User: The target is a DUF1905 domain-containing protein from Bacteroidota: MSKPIIDKTLLVEKFPGKGGWTYVVIEAATPDSSKPFGWRKVRGTIDHYQLDHYKLMPMGNGKLFLPLKAAIRKAIGKKEGDKVHVILFEDDSTFIVPKDIQACLDDFPKAKSFFESMTESNQKYYVDWIQEAKTMETTVKRINEMIDKLMEGKKMYD

The starting minibinder is: GEEERRAADREEFRDNSDKFINLARDEEFDEEDDVQPFIDFLERFFYAKAGDDEALLGLIEEAVAELRAVAREKVAERRRRQ

Folding the sequences together gives this model.
Amino acid sequence: MSKPIIDKTLLVEKFPGKGGWTYVVIEAATPDSSKPFGWRKVRGTIDHYQLDHYKLMPMGNGKLFLPLKAAIRKAIGKKEGDKVHVILFEDDSTFIVPKDIQACLDDFPKAKSFFESMTESNQKYYVDWIQEAKTMETTVKRINEMIDKLMEGKKMYD
Amino acid sequence: GEEERRAADREEFRDNSDKFINLARDEEFDEEDDVQPFIDFLERFFYAKAGDDEALLGLIEEAVAELRAVAREKVAERRRRQ
């Protein structure tokens, strides 16, 4: 069983400026020297919120930060200045596309081919967006939208 | 060879710039210029990685343009909600 990278209560910070992002600094972790940009893939929790295939990102000063996305902040009710309990481990697991999404990709060979050509990060952007849907109707709509974009050779945010 | 390594470097560079752009997509902006902290961070970090490589410098210019486009769209969306 691997040791956690960190198991600590950390201060939620915001990058200076009106449009800055919300994050916590992970001082116990250093950039991965085997990667050009040093990011690290992690799993674990922020308070009660589960994370997997999530990225610690470089700050440019030898430290890594954990972005607190809006969905996470809403779920845990936290903002800049609050404290959060962060438990992180390395995430060496393979990213697996959910079966219902994979079945749809299998029906559209051109879209499937493009999807497979994308990085894990770009694949995850699509999958996460689909899984954020609260209803099956919205899920189906988002899958169809993904297929349409993939047929055009477009990533999620193209 | 050397050409394959450079192509892989460009792909990795773009993937990482996309990660920083996505931080901006998760935020709210009152004005388009509120994106400047994202631009400043991306330029500081990515220029250090690019050095004098013109192809990588071009990718930075594309990423900055995308950050501004993201901010413009988010401001427009917020104004439509009001």
């Amino acid at each position: 069983m691997s040791k956690p990278i960190i198991d600590k209560t950390l201060l939620v910070e915001k990058f200076p400026g009106k449009g800055g992002w919300t994050y916590v600094v992970i001082e116990a972790a250093t950039p991965d020297s085997s990667k050009p940009f040093g990011w690290r893939k992690v799993r674990g929790t922020i308070d009660h919120y589960q994370l997997d295939h999530y990225k610690l990102m470089p700050m440019g000063n030898g430290k890594l930060f954990l972005p607190l996305k809006a969905a996470i902040r809403k779920a845990i009710g936290k903002k800049e200045g609050d404290k959060v309990h962060v438990i992180l481990f390395e995430d060496d697991s393979t990213f697996i596309v959910p079966k219902d999404i994979q079945a749809c990709l299998d029906d559209f060979p051109k879209a499937k081919s493009f999807f497979e050509s994308m990085t894990e990060s770009n694949q995850k952007y699509y999958v996460d967006w689909i899984q954020e849907a609260k209803t099956m109707e919205t899920t189906v709509k988002r899958i169809n939208e993904m297929i349409d974009k993939l047929m055009e050779g477009k990533k999620m945010y193209d | 060879g050397e050409e394959e390594r450079r192509a892989a470097d460009r792909e990795e560079f773009r993937d990482n710039s996309d990660k920083f752009i996505n931080l901006a997509r998760d935020e709210e902006f009152d004005e388009e210029d509120d994106v400047q902290p994202f631009i400043d961070f991306l330029e500081r970090f990515f220029y250090a990685k690019a050095g004098d490589d013109e192809a990588l410098l071009g990718l930075i210019e594309e990423a900055v343009a995308e950050l501004r486009a993201v901010a413009r769209e988010k401001v427009a969306e917020r104004r439509r909600r009001q």

Where do they meet?

Expert: Binder helix 1 runs from target F37 past W21 and M57 to Y125. The following loop forms salt bridges with target R73 and K18, and helix 2 returns across W21 toward P58 and F37. All structures and outcomes here are computed predictions, untested by experiment.

User: What does the candidate with N16I and F45E do?

Expert: Predicted affinity is about unchanged, so the start remains the baseline. In helix 1, position 16 moves from target F37 to W39 and M57. In helix 2, E45 trades the ring's packing for a hydrogen bond to the target's G60 backbone.

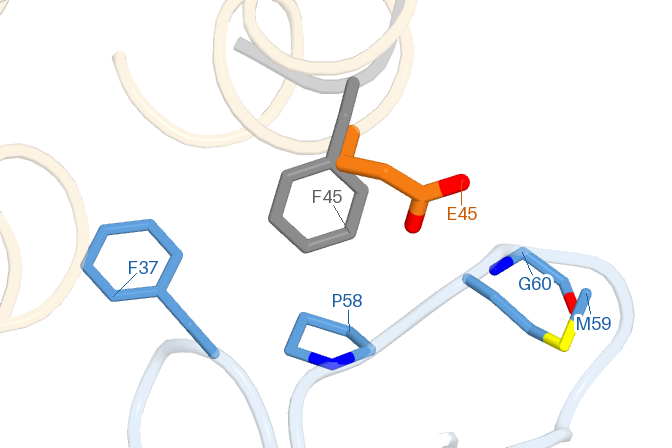
F45E beside target F37, P58 and G60, with the old side chain gray, the new one orange and target residues blue. Each close-up shows one of several predicted models, with close polar atoms joined by dashes; a bond that most other predictions lack is treated as absent in the text.

User: And F20V?

Expert: This mutation is expected to enhance affinity and joins the baseline. The helix 1 phenylalanine rests on target M57, whereas valine meets W21 and W39. A compact side chain may fit better against these bulky rings.

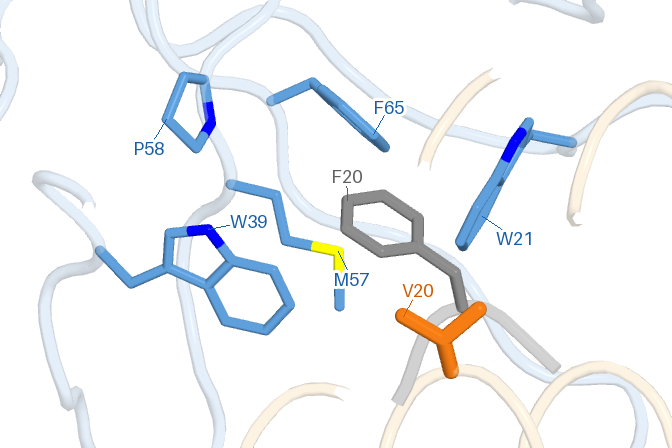
F20V among target W21, W39 and M57.

User: What about K19F with F45Q?

Expert: The pair is expected to enhance affinity greatly, and both carry forward. In helix 1, K19 touches only target M57, while F19 also covers Y54, K55 and P67, plausibly burying more nonpolar surface. Q45 hydrogen-bonds to the target's P58 backbone. Neither mutation can be credited alone.

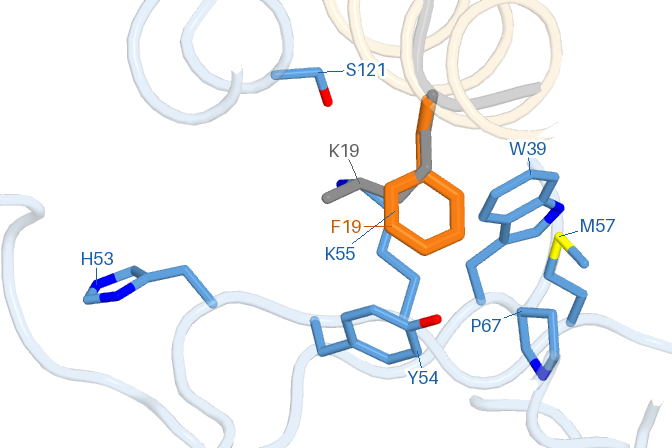
K19F beside target Y54, K55, M57 and P67.

User: P37E with Q45E?

Expert: Expected affinity stays level, and the baseline stands. In helix 2, position 37 exchanges target G19 for F15 and W21, while E45 loses the bond to target P58. These effects may cancel.

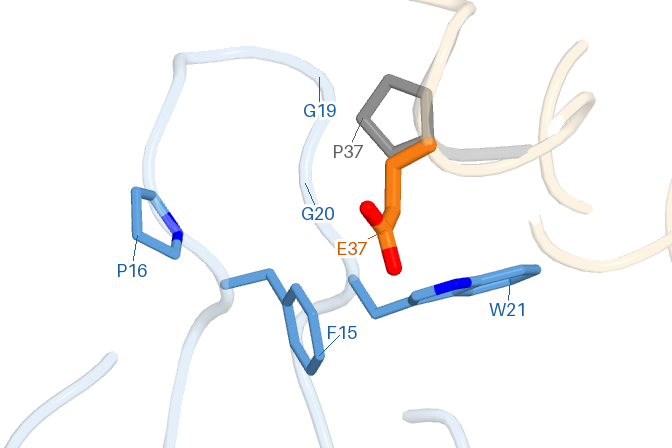
P37E near target F15, G20 and W21.

User: What does D30E do in the loop?

Expert: It makes little difference to predicted affinity and is not kept. D30 has no stable partner in this baseline. The longer glutamate forms a salt bridge with target K18, but solvent exposure may limit its value.

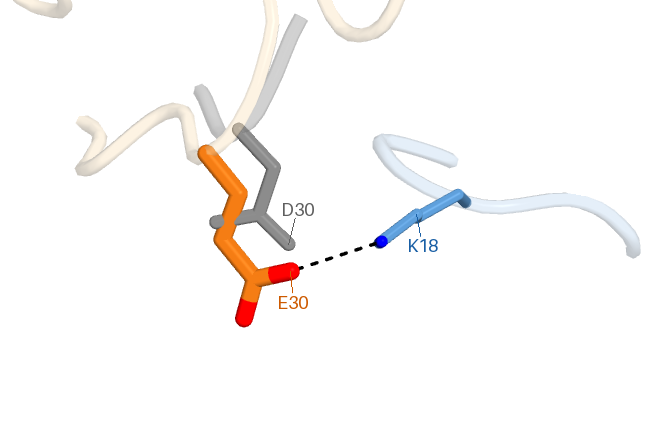
D30E with target K18.

User: And D34Q?

Expert: No real affinity change is expected, so D34 stays. Glutamine preserves this helix 2 contact with target K18 and adds G19, suggesting the negative charge is dispensable.

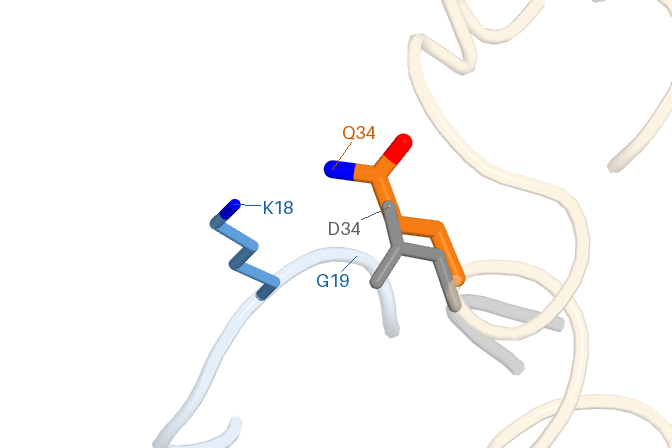
D34Q beside target K18 and G19.

User: How does F19W compare?

Expert: Modelled affinity is similar, and F19 remains. Tryptophan keeps target Y54 and K55 but swaps M57 and P67 for W39 and S121, so the larger ring seems merely to shift the packing.

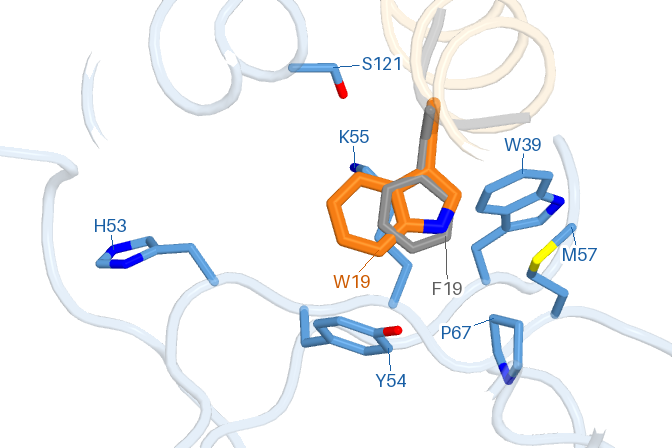
F19W among target W39, Y54, K55 and S121.

User: P37F with F46A?

Expert: This candidate is expected to leave affinity where it is, and is set aside. The new ring at 37 adds target F15 and W21, while alanine at 46, also in helix 2, gives up most packing against target F37 and W39. The changes may offset each other, or both matter little.

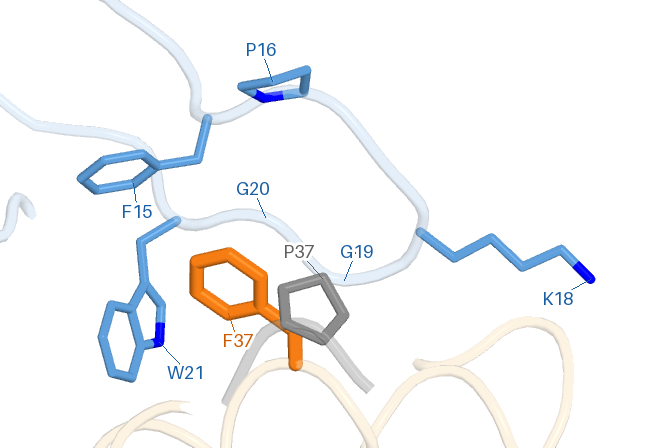
P37F near target F15, G19, G20 and W21.

User: Q45E with F46G?

Expert: Together they are expected to enhance affinity, giving a new baseline. E45 stays against target P58 but hydrogen-bonds to W39 instead, and G46 gives up the ring's contacts. Farther away, binder D26 gains bonds to the target backbone at A70 and A71. Glutamate at 45 brings no gain in the earlier pairings, so it may depend on removing F46, though neither mutation is isolated.

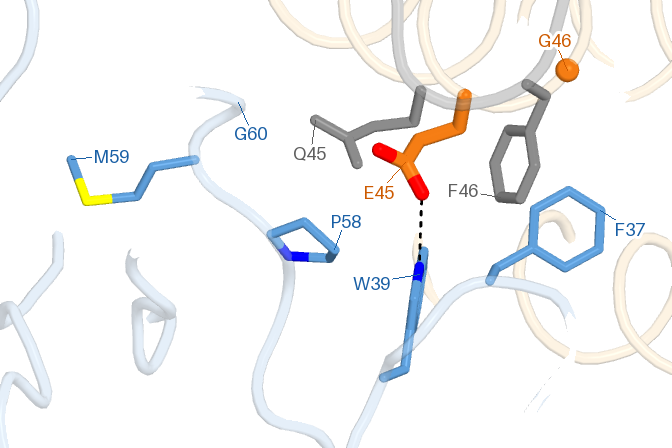
Q45E and F46G beside target F37, W39 and P58.

User: What about E27L and D30N?

Expert: They are expected to reduce affinity and are dropped. In the loop, E27 forms a salt bridge with target R73 and a hydrogen bond to the A70 backbone. Leucine can make neither, a likely cost, while position 30 stays unengaged.

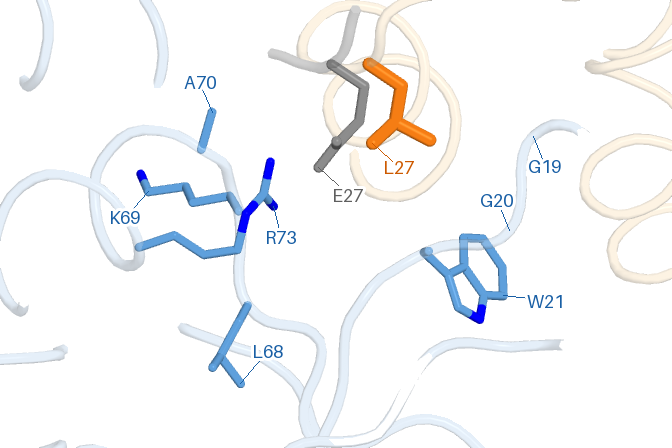
E27L near target W21, A70 and R73.

User: D30I alone?

Expert: Lower affinity is predicted, so D30 stays. Neither side chain holds a target contact, leaving no direct explanation. Binder E27 loses its bond to target A70, which might reflect a disturbed loop.

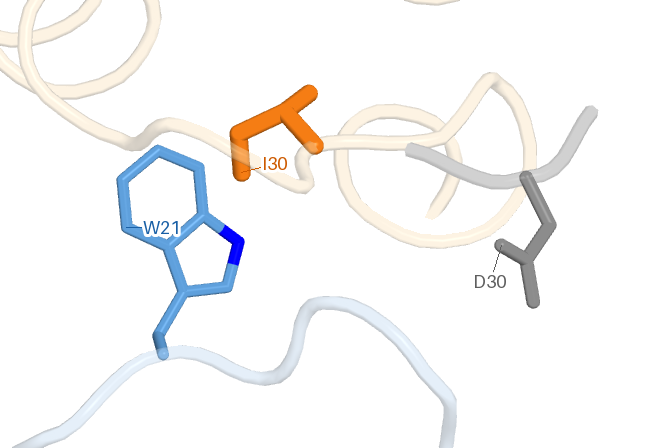
D30I with target W21, the old binder overlaid on the new pose.

User: N22H with E27A?

Expert: This pair is expected to reduce affinity and is not adopted. In helix 1, histidine replaces a hydrogen bond to target N122 with one to K69. Alanine removes the links to target A70 and R73, again suggesting that E27 matters, although H22 may share the cost.

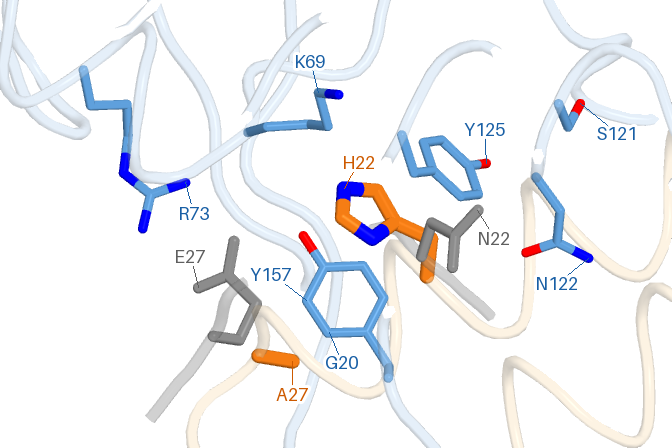
N22H and E27A near target K69, R73, N122 and Y125.

User: E12D with E45R?

Expert: Predicted affinity falls, so both glutamates stay. In helix 1, D12 preserves packing against target P36 and F37. R45 bonds to the target's P58 backbone instead of W39, and binder D26 loses its bonds to target A70 and A71. Reversing these recent changes may explain the decline.

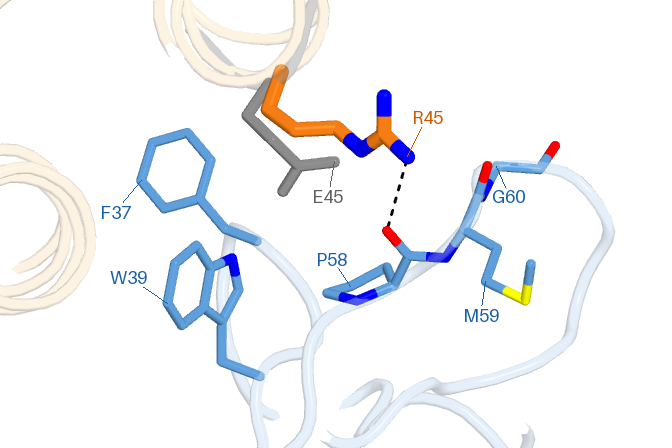
E45R beside target W39 and P58.

User: And D15Y with D30R?

Expert: Affinity is expected to hold steady, and the baseline is unchanged. In helix 1, D15 makes a salt bridge with target K55 and hydrogen bonds to E120 and S121. Tyrosine retains only packing against target T119, and R30 finds no lasting partner. The contacts do not explain why losing so much costs so little.

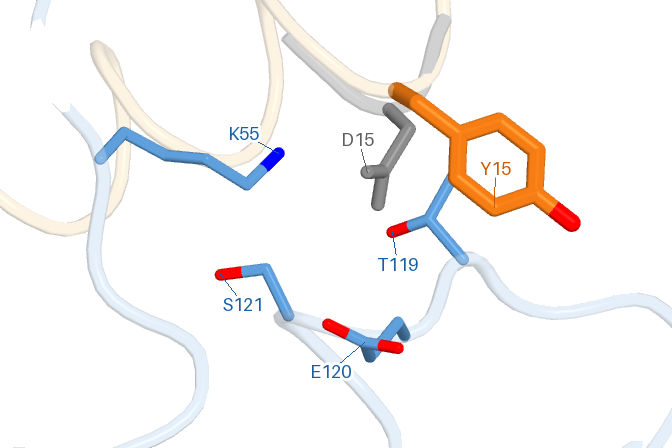
D15Y near target K55, T119, E120 and S121.

User: R14V with F19L?

Expert: These are expected to reduce affinity sharply, and neither is kept. In helix 1, V14 only grazes target T119, where arginine packs. L19 keeps target K55 and M57 but exchanges Y54 for W39. Since both F19 and W19 reach that tyrosine, an aromatic ring may matter, though R14V could contribute.

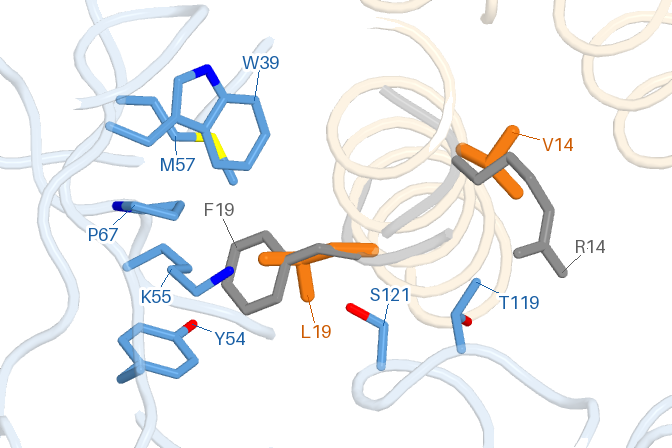
F19L and R14V near target Y54, K55, M57 and T119.

User: What does E12Y do?

Expert: It is expected to reduce affinity, so E12 remains. Tyrosine leaves target F37 for K35 and W39, bonding to the latter's backbone. Meanwhile, binder D26 loses target A70 and A71, so the local gains may compromise the fit elsewhere.

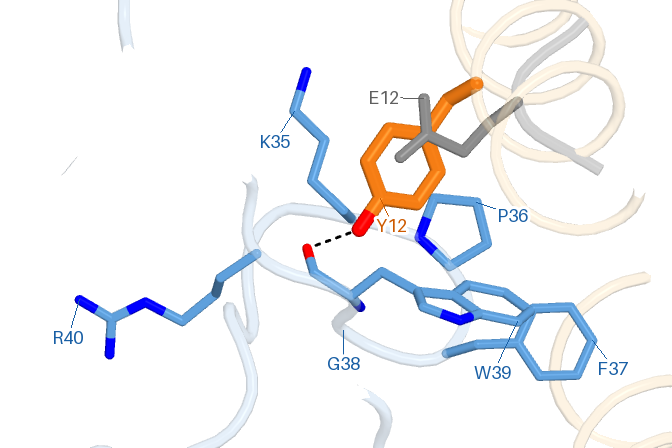
E12Y beside target K35, P36, F37 and W39.

User: D15W with V20Y?

Expert: A large drop in affinity is predicted, and the baseline stands. W15 rests against target T119 and E120 without aspartate's polar bonds, and Y20 exchanges target W39 for M57. Given the earlier tolerance of Y15 and the advantage of V20 over F20, bulk at 20 is a plausible cause, but it is not isolated here.

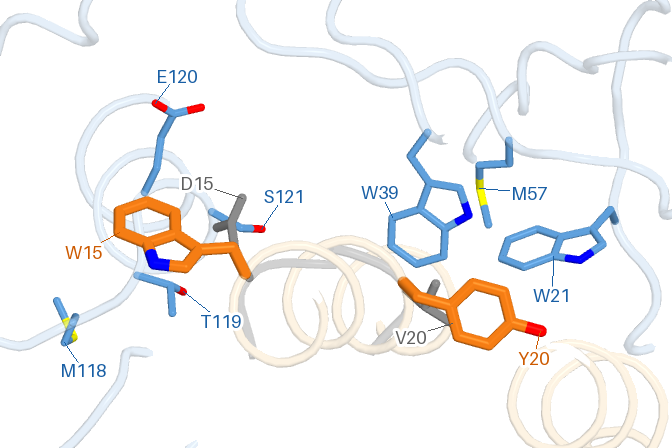
D15W and V20Y near target W21, M57, T119 and E120.

User: V20M with P37W?

Expert: The combination is expected to reduce affinity and is discarded. M20 adds target M57, and W37 trades target G19 for F15 and W21. Binder R44 loses its bonds to the target backbone at P58 and M59, perhaps because the extra bulk displaces helix 2.

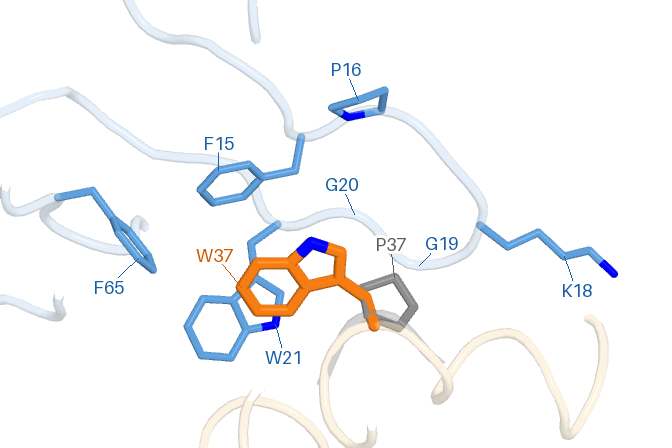
P37W beside target F15, G20 and W21.

User: F13Y with K49H?

Expert: Computed affinity hardly moves, so neither carries forward. Y13 in helix 1 keeps a ring against target F37. H49 in helix 2 loses lysine's bond to the target's P36 backbone but still touches P36 and F37, which may suffice. Binder D26 also loses target A70 and A71, so those bonds alone cannot decide the outcomes.

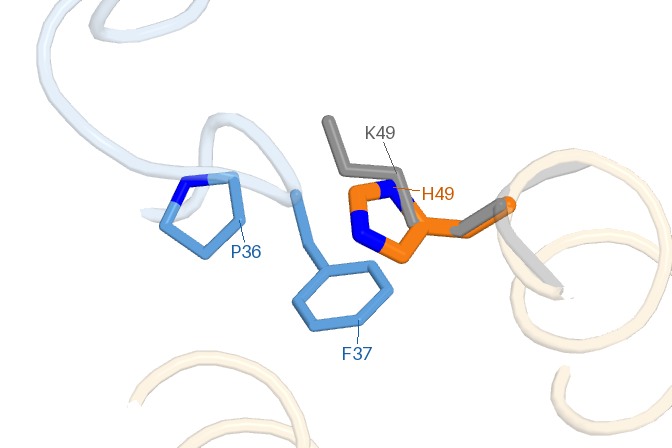
K49H beside target P36 and F37.

User: Which design is best overall?

Expert: The one carrying K19F, F20V, F45E and F46G. Its interface is confidently modelled, and its expected affinity is far above the start's. Its sequence is: GEEERRAADREEFRDNSDFVINLARDEEFDEEDDVQPFIDFLEREGYAKAGDDEALLGLIEEAVAELRAVAREKVAERRRRQ

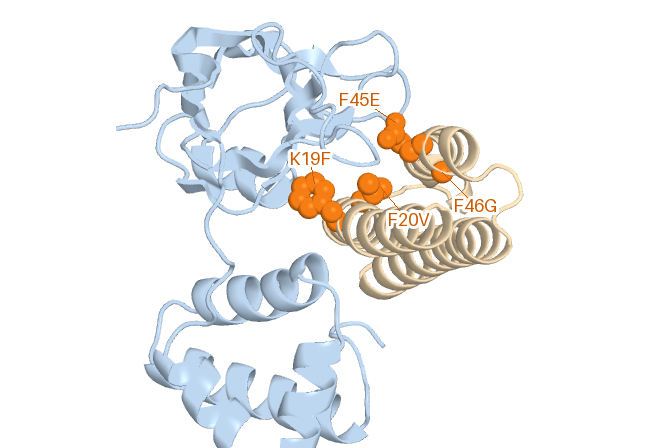
The whole final complex, with the target pale blue, the binder pale orange and side chains that differ from the start as orange spheres.

User: So what does this target want from a binder?

Expert: The predictions favor a closely fitted nonpolar center: an aromatic residue at binder 19 against target Y54 and K55, and a compact valine at 20 against target W21 and W39. Binder L23, F38 and F41 also pack there, though no candidate varies them.

Around that center, they favor glutamate at 27 facing target R73, and glutamate at 45 bonding to target W39, paired with glycine at 46. Binder positions 13, 34, 37 and 49 accept some substitutions without evident gain.

They argue against bulky residues at 20, tyrosine at 12, isoleucine at 30 and combining R14V with F19L. Extra contacts alone do not reliably enhance predicted affinity, so each side chain is best judged by how the whole interface fits around it.